# Substitutions in a minibinder against a bacterial pyrophosphokinase

The target is bacterial 2-amino-4-hydroxy-6-hydroxymethyldihydropteridine pyrophosphokinase.

Target sequence: MHTVYLSLGSNIGNRKRAMREAIEKIGKEIGPVIRQSSLLETAPWGFESPNMFLNACVCVETDLPPRRLLDATQRIERDMGRLSKSTDGQYHDRIIDIDILLYDAVKVNEPDLQIPHPLMYERDFVMTPLQEVLVEK

Starting binder sequence: SMREEARRSLEEIERQIKEIEEKNDEDLADELQLFILKSYFKAKRVNGGRGKEKELKEQIELLKQIQKALNDPEKGVELMKKFAKVFKKSVN

Computed backbone of the complex, before any changes:
Amino acid sequence: MHTVYLSLGSNIGNRKRAMREAIEKIGKEIGPVIRQSSLLETAPWGFESPNMFLNACVCVETDLPPRRLLDATQRIERDMGRLSKSTDGQYHDRIIDIDILLYDAVKVNEPDLQIPHPLMYERDFVMTPLQEVLVEK
Amino acid sequence: SMREEARRSLEEIERQIKEIEEKNDEDLADELQLFILKSYFKAKRVNGGRGKEKELKEQIELLKQIQKALNDPEKGVELMKKFAKVFKKSVN
């Protein structure tokens, strides 16, 4: 059993519903969600968008190793992101982003999987909700 | 007040370092990771305001160095002590 922290973001459509649905899928496919932060509304950073983000963090217990955890988060993102198309064949948008922040005190440094998340300390929209759910051991 | 909060934060940082150093274990990864997270929030609270961006950036870079040294307890402790000195200068 491992303690992991996931960051969630949504800025398209019904953002609260997307967050609720993603957390529910995390509970079913990854493991029990033992803590959940408040929803934090933030302006987009580093790009232009008329849409505000909702951000949250969850603390999850899981038996999944890091690689399988990544596979699960990516599957949840894909399943939720396939719901919108235009009639002209434009590509669909993602309605949820799920990032792995921490996996116990483990360090993973592979090209497509880096834990702790390399940019977490530069992102207030990540660190603020993370503070709400940290479990001290 | 912010001066009192900064003093309290420094005391907590120094206390944590002493406790970790006294454990003298071959594996301090959990303790170092917790130190990094707690220290990040203290640094952000004390030095997150306008005019302190350079100090905060320096402190965060040191925390990242500690994180790279999770499997090297001697280096981790050395970097924690350096962080405490840099934090102390920023609150004087």

All structures and binding outcomes described here are predictions from modelled complexes of target and binder, not measurements.

(1) Benchmarked against the starting design, the variant with tyrosine in place of the binder's Lys38 ranks lower for predicted binding. The lysine, in helix 2, forms a salt bridge with target Glu136. Tyrosine still rests against that glutamate and hydrogen-bonds to the backbone of target Val135, but this apparently does not repay the lost charge pair. Binder Lys64 also loses contact with target Tyr121.

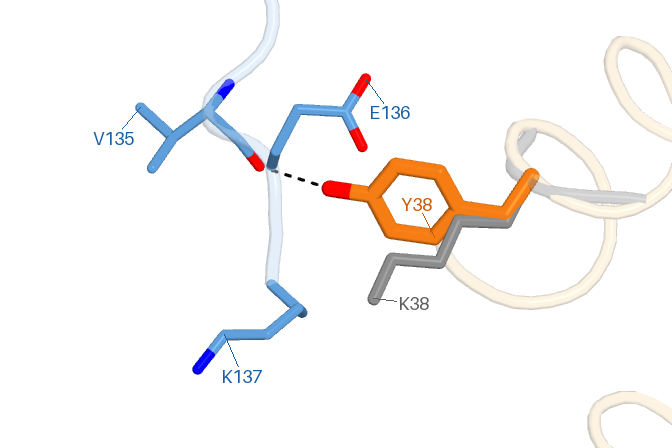
Tyrosine (orange) in place of binder Lys38 (gray), with target Val135, Glu136 and Lys137 in blue. Dashes in these pictures mark polar contacts in a single prediction; some don't hold up in repeat predictions, and the text doesn't count them.

(2) With arginine in place of Gln16, the binder likely ranks far above the running best in predicted binding. Neither residue at this helix 1 position touches the target steadily, so the effect is presumably indirect. The binder shifts: its Asp30 gains a salt bridge with target Lys107, and its Glu31 meets target Ala105. Meanwhile, binder Ile36 and Tyr40 leave target Tyr121, and binder Lys38 gives up its salt bridge. Arg16 is carried forward.

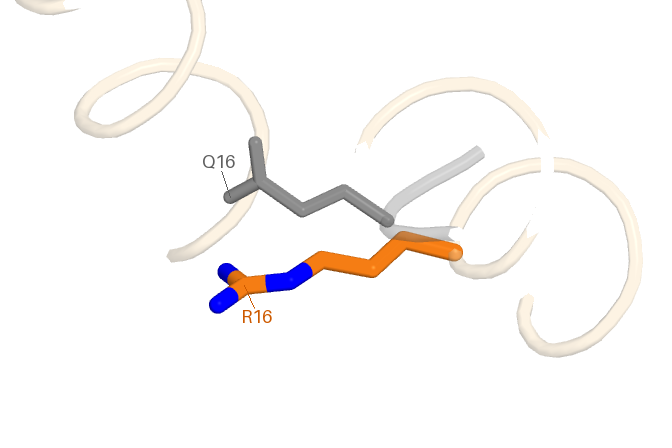
Arginine in place of binder Gln16, with the old binder laid onto the new pose and no target residue near enough to draw.

(3) Per the model, tyrosine in place of Leu37 with serine in place of Lys44 probably impairs recognition of the target severely. In the running best, these helix 2 residues respectively lie against target Leu134 and graze target Gln131. The variant cannot be placed on the target with confidence. A larger, more polar ring may fit poorly where leucine meets leucine, but neither substitution is tested alone.

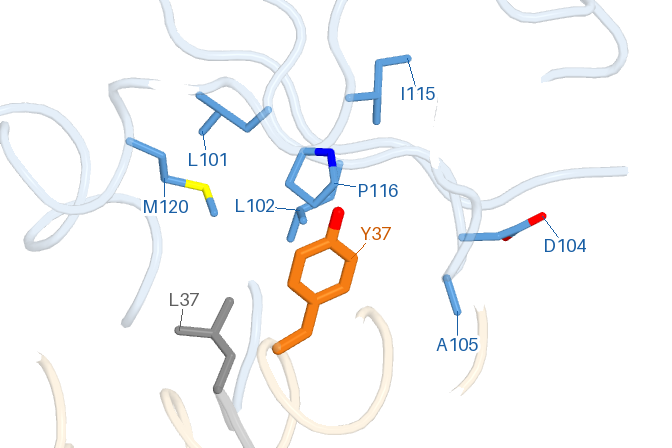
Tyrosine in place of binder Leu37, overlaid on the earlier pose near target Leu102, Ala105, Pro116 and Met120.

(4) From what the model says, phenylalanine in place of Lys64 with lysine in place of Leu70 likely diminishes binding. In helix 3, phenylalanine keeps the contacts with target Tyr121 and Glu122 but cannot retain the salt bridge to the latter. In the following loop, leucine lies against target Lys107, whereas lysine only brushes it and target Asn109. Both the missing charge pair and the meeting of like charges could contribute.

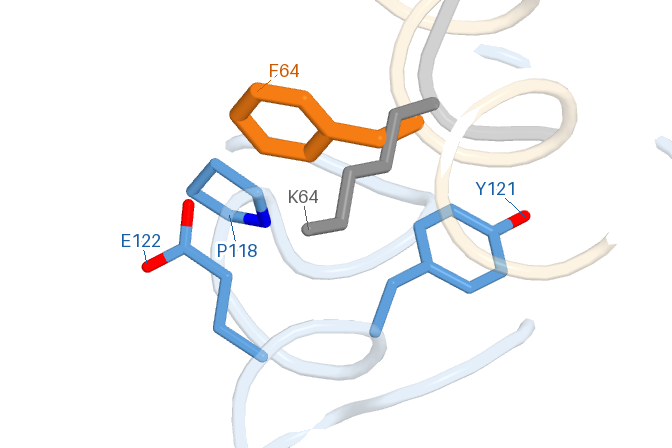
Phenylalanine in place of binder Lys64, beside target Pro118, Tyr121 and Glu122.

(5) In the variant with aspartate in place of Glu31 and leucine in place of Lys38, the binder's predicted hold on the target is much weaker. The shorter acid no longer reaches target Ala105, and position 38 moves from target Leu134 to Glu136, a poor chemical partner for leucine. The binder shifts, recovering several starting contacts while its Asp30 and Gln33 lose their bonds to target Lys107. Either substitution could drive this rearrangement.

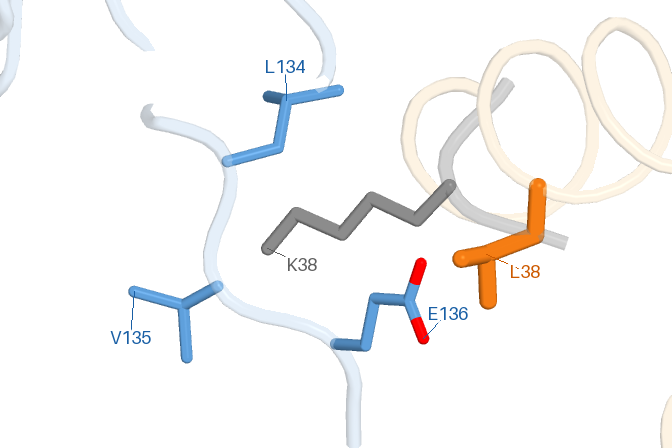
Leucine in place of binder Lys38, beside target Leu134, Val135 and Glu136.

(6) Benchmarked against the running best, the variant with aspartate in place of Glu31 and leucine in place of Phe41 ranks far lower for predicted binding. Binder Glu31 touches target Ala105, while Phe41, further along helix 2, sits among target Met127, Leu130, Gln131, Leu134 and Val135. Leucine may be too small to cover this largely hydrophobic patch, although no reliable arrangement of the complex emerges to show it.

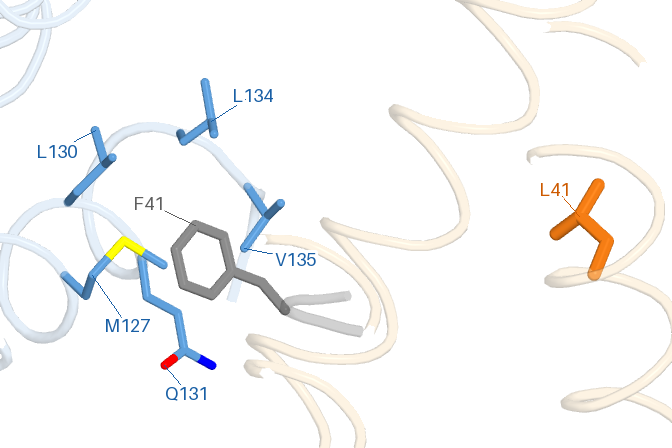
Leucine in place of binder Phe41, overlaid on the earlier pose among target Met127, Leu130, Gln131, Leu134 and Val135.

(7) With isoleucine in place of Asp30 and histidine in place of Lys64, the binder likely ranks far below the running best in predicted binding. The new residues still touch target Lys107 and Glu122, respectively, but both salt bridges disappear. Position 64 also leaves target Tyr121, and binder Gln33 loses its hydrogen bond to target Lys107. Removing charge pairs from helices 2 and 3 together plausibly explains the decline.

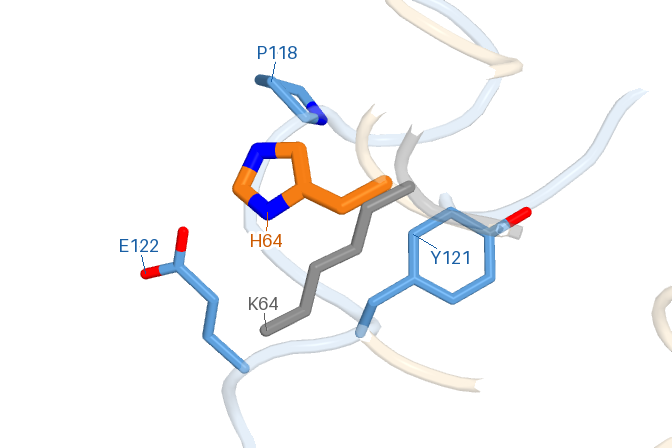
Histidine in place of binder Lys64, beside target Pro118, Tyr121 and Glu122.

(8) Per the model, lysine in place of Glu31 with isoleucine in place of Leu37 probably impairs recognition greatly. Isoleucine preserves the contact with target Leu134, but lysine loses the one with target Ala105. The binder moves, its Asp30 releasing target Lys107 and its Gln33 switching from that lysine to target Tyr121. Added positive charge near target Lys107 may be unfavorable, though a cost from isoleucine's different branching cannot be excluded.

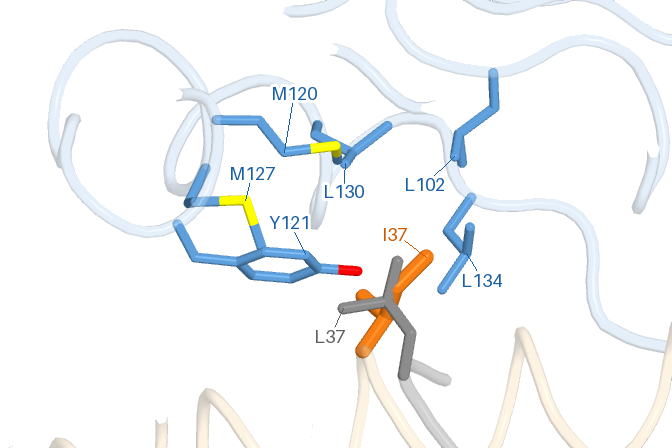
Isoleucine in place of binder Leu37, among target Leu102, Met120, Tyr121, Met127, Leu130 and Leu134.

(9) From what the model says, leucine in place of Glu31 with isoleucine in place of Leu63 likely diminishes binding sharply. Position 63, in helix 3, stays against target Tyr121, whereas position 31 parts from target Ala105. The binder again loses the bonds from its Asp30 and Gln33 to target Lys107 and regains starting contacts, including its Lys38 salt bridge with target Glu136. Drifting back toward the original arrangement thus appears costly.

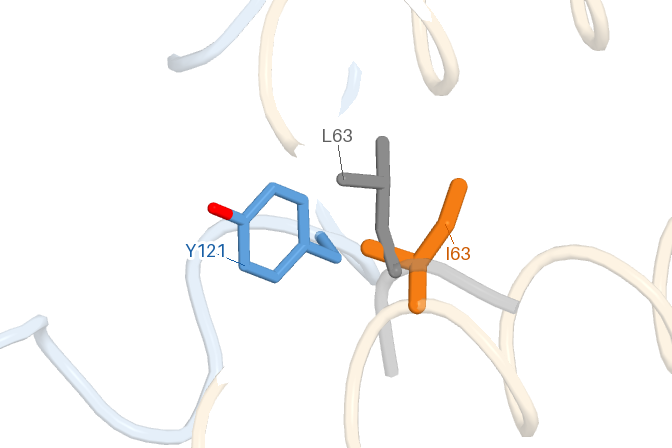
Isoleucine in place of binder Leu63, beside target Tyr121.

(10) In the variant with asparagine in place of Phe41, the binder's predicted hold on the target is much weaker. The model finds no dependable placement for it. Because this substitution stands alone, the loss can be assigned to position 41. A small polar amide presumably cannot replace an aromatic ring against the nonpolar side chains of target Met127, Leu130, Leu134 and Val135.

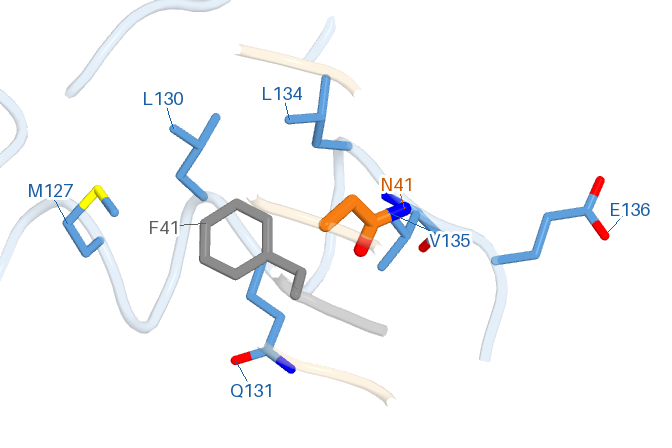
Asparagine in place of binder Phe41, overlaid on the earlier pose near target Met127, Leu130, Gln131, Leu134 and Val135.

(11) Benchmarked against the running best, the variant with tryptophan in place of Phe41 and leucine in place of Lys44 ranks far lower for predicted binding. Its position on the target is uncertain. Tryptophan remains aromatic but may be too bulky for the patch that phenylalanine occupies. Binder Lys44 only skims target Gln131, which makes position 41 the likelier cause without establishing it.

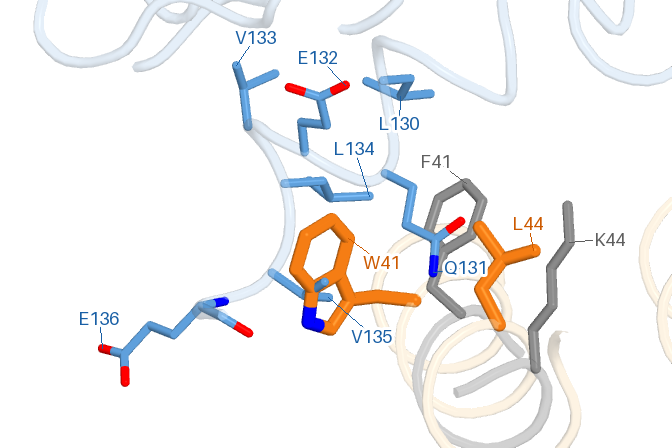
Tryptophan and leucine in place of binder Phe41 and Lys44, overlaid on the earlier pose along target Leu130 to Glu136.

(12) With leucine in place of Glu31 and threonine in place of Gln33, the binder likely ranks far below the running best in predicted binding. The original helix 2 residues respectively touch target Ala105 and hydrogen-bond to target Lys107. Threonine may be too short for that bond, and leucine removes an acid near the lysine, but the modelled complex is too uncertain to confirm either explanation.

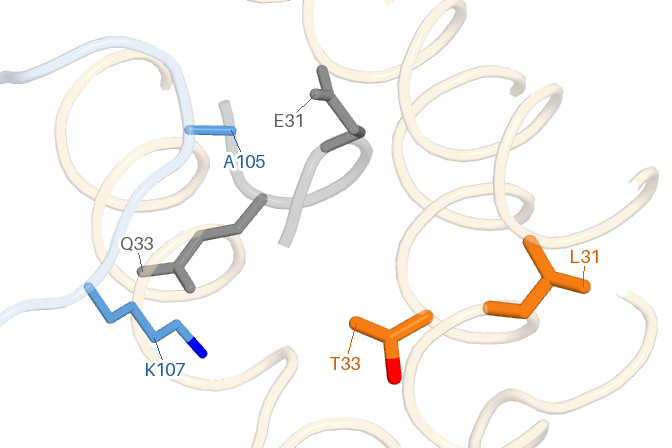
Leucine and threonine in place of binder Glu31 and Gln33, overlaid on the earlier pose beside target Ala105 and Lys107.

(13) Per the model, asparagine in place of Asp30 with phenylalanine in place of Ile60 probably enhances recognition of the target. In helix 3, phenylalanine settles against target Tyr121, which isoleucine hardly reaches, and binder Leu37 joins it there. Asparagine surrenders the salt bridge to target Lys107, but binder Glu26 takes it over. Fuller aromatic packing with a preserved charge pair may outweigh the losses: binder Tyr40 leaves target Met127, and hydrogen bonds to target Lys107 and Gln131 disappear. Both substitutions are carried forward.

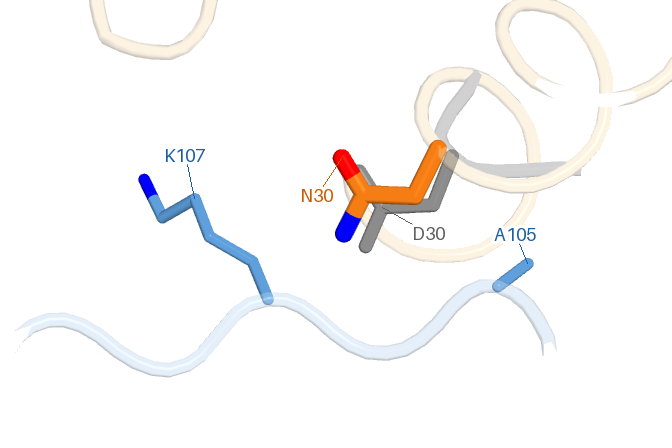
Asparagine in place of binder Asp30, beside target Ala105 and Lys107.

(14) From what the model says, isoleucine in place of Leu70 with arginine in place of Gly76 likely enhances binding. The loop isoleucine keeps the contact with target Lys107 and also reaches Pro116, a suitably nonpolar partner. Position 76, in helix 4, makes no lasting target contact either way, though arginine might stabilize the helix better than glycine. Elsewhere, binder Leu34 meets target Leu134, binder Phe41 recovers its backbone hydrogen bond with target Gln131, and binder Lys64 leaves target Tyr121. Both substitutions join the running best, their separate contributions unresolved.

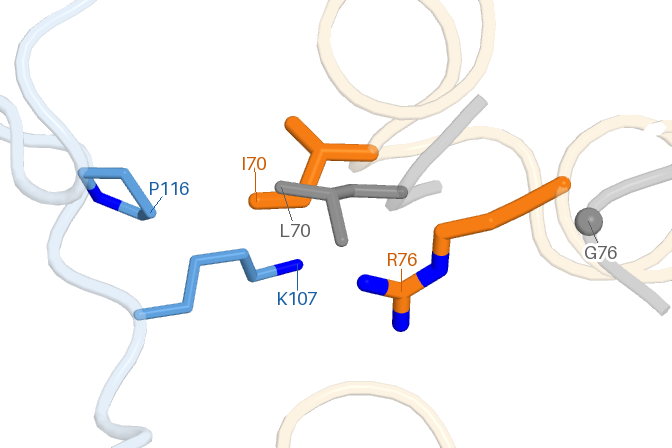
Isoleucine and arginine in place of binder Leu70 and Gly76, with target Lys107 and Pro116.

(15) In the variant with aspartate in place of Lys44 and glutamine in place of Arg45, the binder's predicted hold on the target is essentially unchanged. Arginine's hydrogen bond to the backbone of target Glu136 is lost, while aspartate hydrogen-bonds to target Gln131 and glutamine rests against the same residue. This part of helix 2 seems to trade polar contacts evenly. Neither substitution is retained.

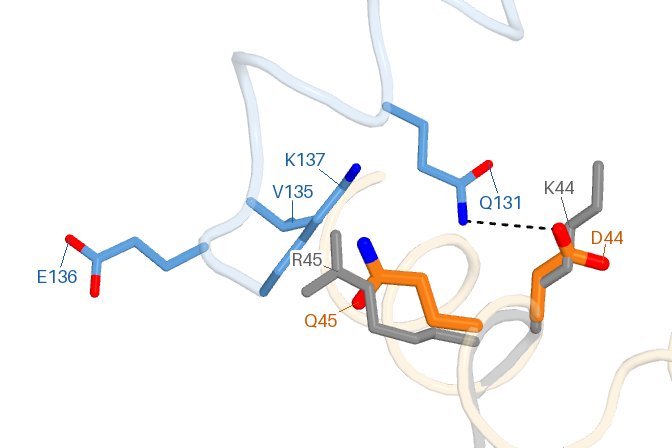
Aspartate and glutamine in place of binder Lys44 and Arg45, near target Gln131, Val135, Glu136 and Lys137.

(16) Benchmarked against the running best, the variant with tryptophan in place of Phe60 and threonine in place of Ser90 ranks about equally for predicted binding. Tryptophan spans target Tyr121 and Met127, and binder Leu37 and Lys64 gain contacts there. However, binder Phe41 loses target Met127 and Leu130 along with its backbone hydrogen bond, so gains and losses may cancel. Position 90, in helix 4, has no steady target partner. The running best stands.

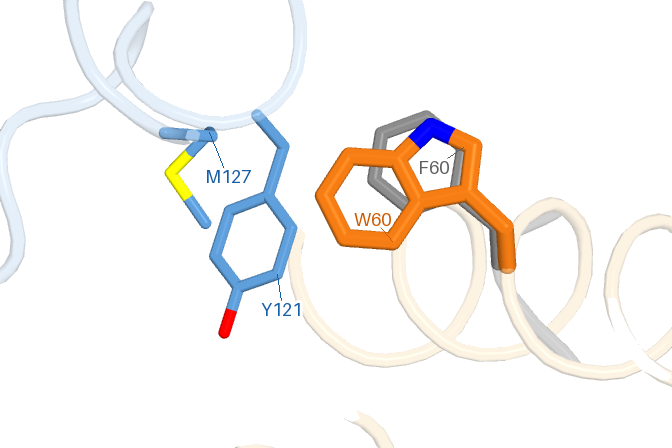
Tryptophan in place of binder Phe60, beside target Tyr121 and Met127.

(17) With arginine in place of Glu26 and methionine in place of Phe41, the binder likely ranks far below the running best in predicted binding. No trustworthy placement is obtained, and either substitution could be responsible. Arginine puts a positive charge where glutamate pairs with target Lys107, while flexible methionine lacks the flat ring that covers the patch around target Leu130 and Leu134.

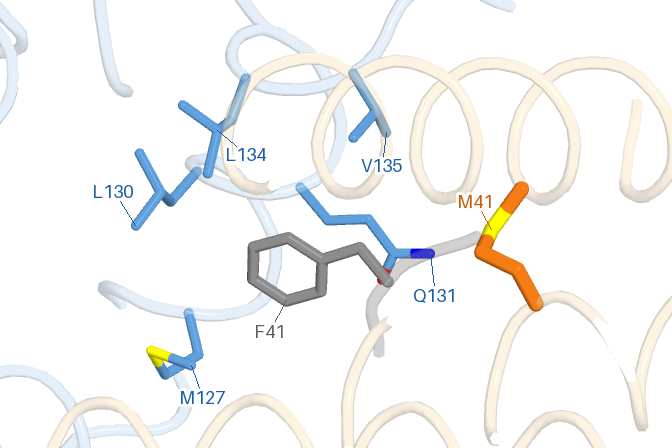
Methionine in place of binder Phe41, overlaid on the earlier pose among target Met127, Leu130, Gln131, Leu134 and Val135.

(18) Per the model, aspartate in place of Glu31 probably leaves recognition of the target intact. The shorter acid only just reaches target Ala105, and binder Lys64 regains target Tyr121. This suggests that the leucines at positions 38 and 41 account for the losses in variants 5 and 6, although those variants derive from an earlier running best. The aspartate is not carried forward.

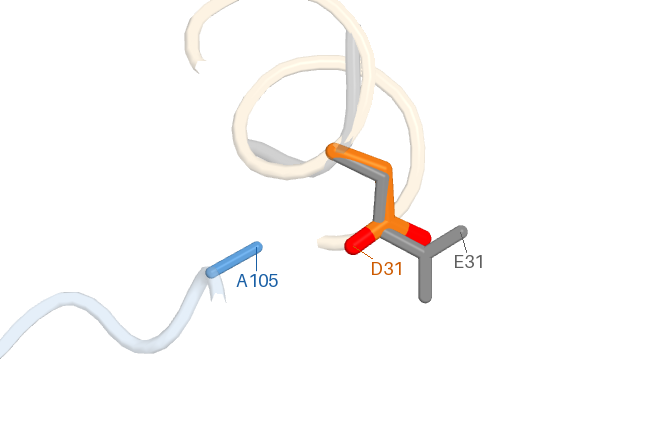
Aspartate in place of binder Glu31, beside target Ala105.

(19) From what the model says, tryptophan in place of Glu26 with phenylalanine in place of Arg45 likely diminishes binding. Helix 2 loses both its salt bridge to target Lys107 and its hydrogen bond to the backbone of target Glu136. Tryptophan finds no steady partner and phenylalanine merely grazes target Gln131, so the rings apparently offer too little packing to replace those polar interactions.

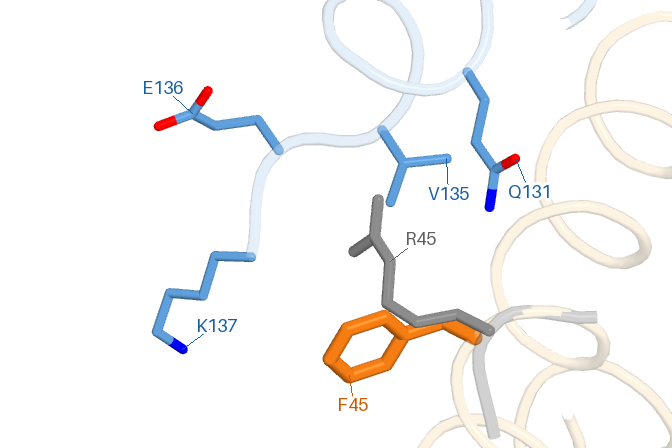
Phenylalanine in place of binder Arg45, near target Gln131, Val135, Glu136 and Lys137.

The best design overall is variant 14, which ranks far above the starting design for predicted binding and has a confidently modelled interface. It carries arginine in place of Gln16, asparagine in place of Asp30, phenylalanine in place of Ile60, isoleucine in place of Leu70 and arginine in place of Gly76.

Final binder sequence: SMREEARRSLEEIERRIKEIEEKNDEDLANELQLFILKSYFKAKRVNGGRGKEKELKEQFELLKQIQKAINDPEKRVELMKKFAKVFKKSVN

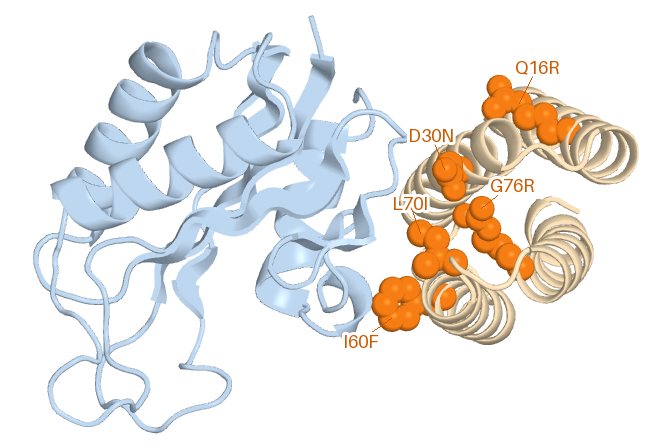
The final complex, with the target in pale blue, the binder in pale orange and the side chains that differ from the start as orange spheres.

The predictions favor a hydrophobic interface carried by binder helices 2 and 3. Its clearest preference is for phenylalanine at binder position 41, against target Met127, Leu130, Gln131, Leu134 and Val135. Every variant replacing it fares far worse, although only asparagine is tested alone. Binder Leu34, Leu37 and Lys38 add packing against target Leu134. Around target Tyr121, the favored design has an aromatic residue at binder position 60, supported by Leu63 and Gln67, while binder Ile70 extends the nonpolar contact to target Pro116.

Around these contacts, the predictions favor complementary charges: an acid at binder position 26 or 30 for target Lys107, and lysine at position 64 for target Glu122. Binder position 31 accepts either acid in the final design, and positions 44 and 45 tolerate another polar pair. Arg16 is worth keeping despite its lack of direct contact, since it brings a large predicted gain and a shifted pose. The results, mostly from paired substitutions, argue against placing positive charge near target Lys107, exchanging charged contacts for hydrophobic side chains, or letting the binder slip back toward its starting arrangement.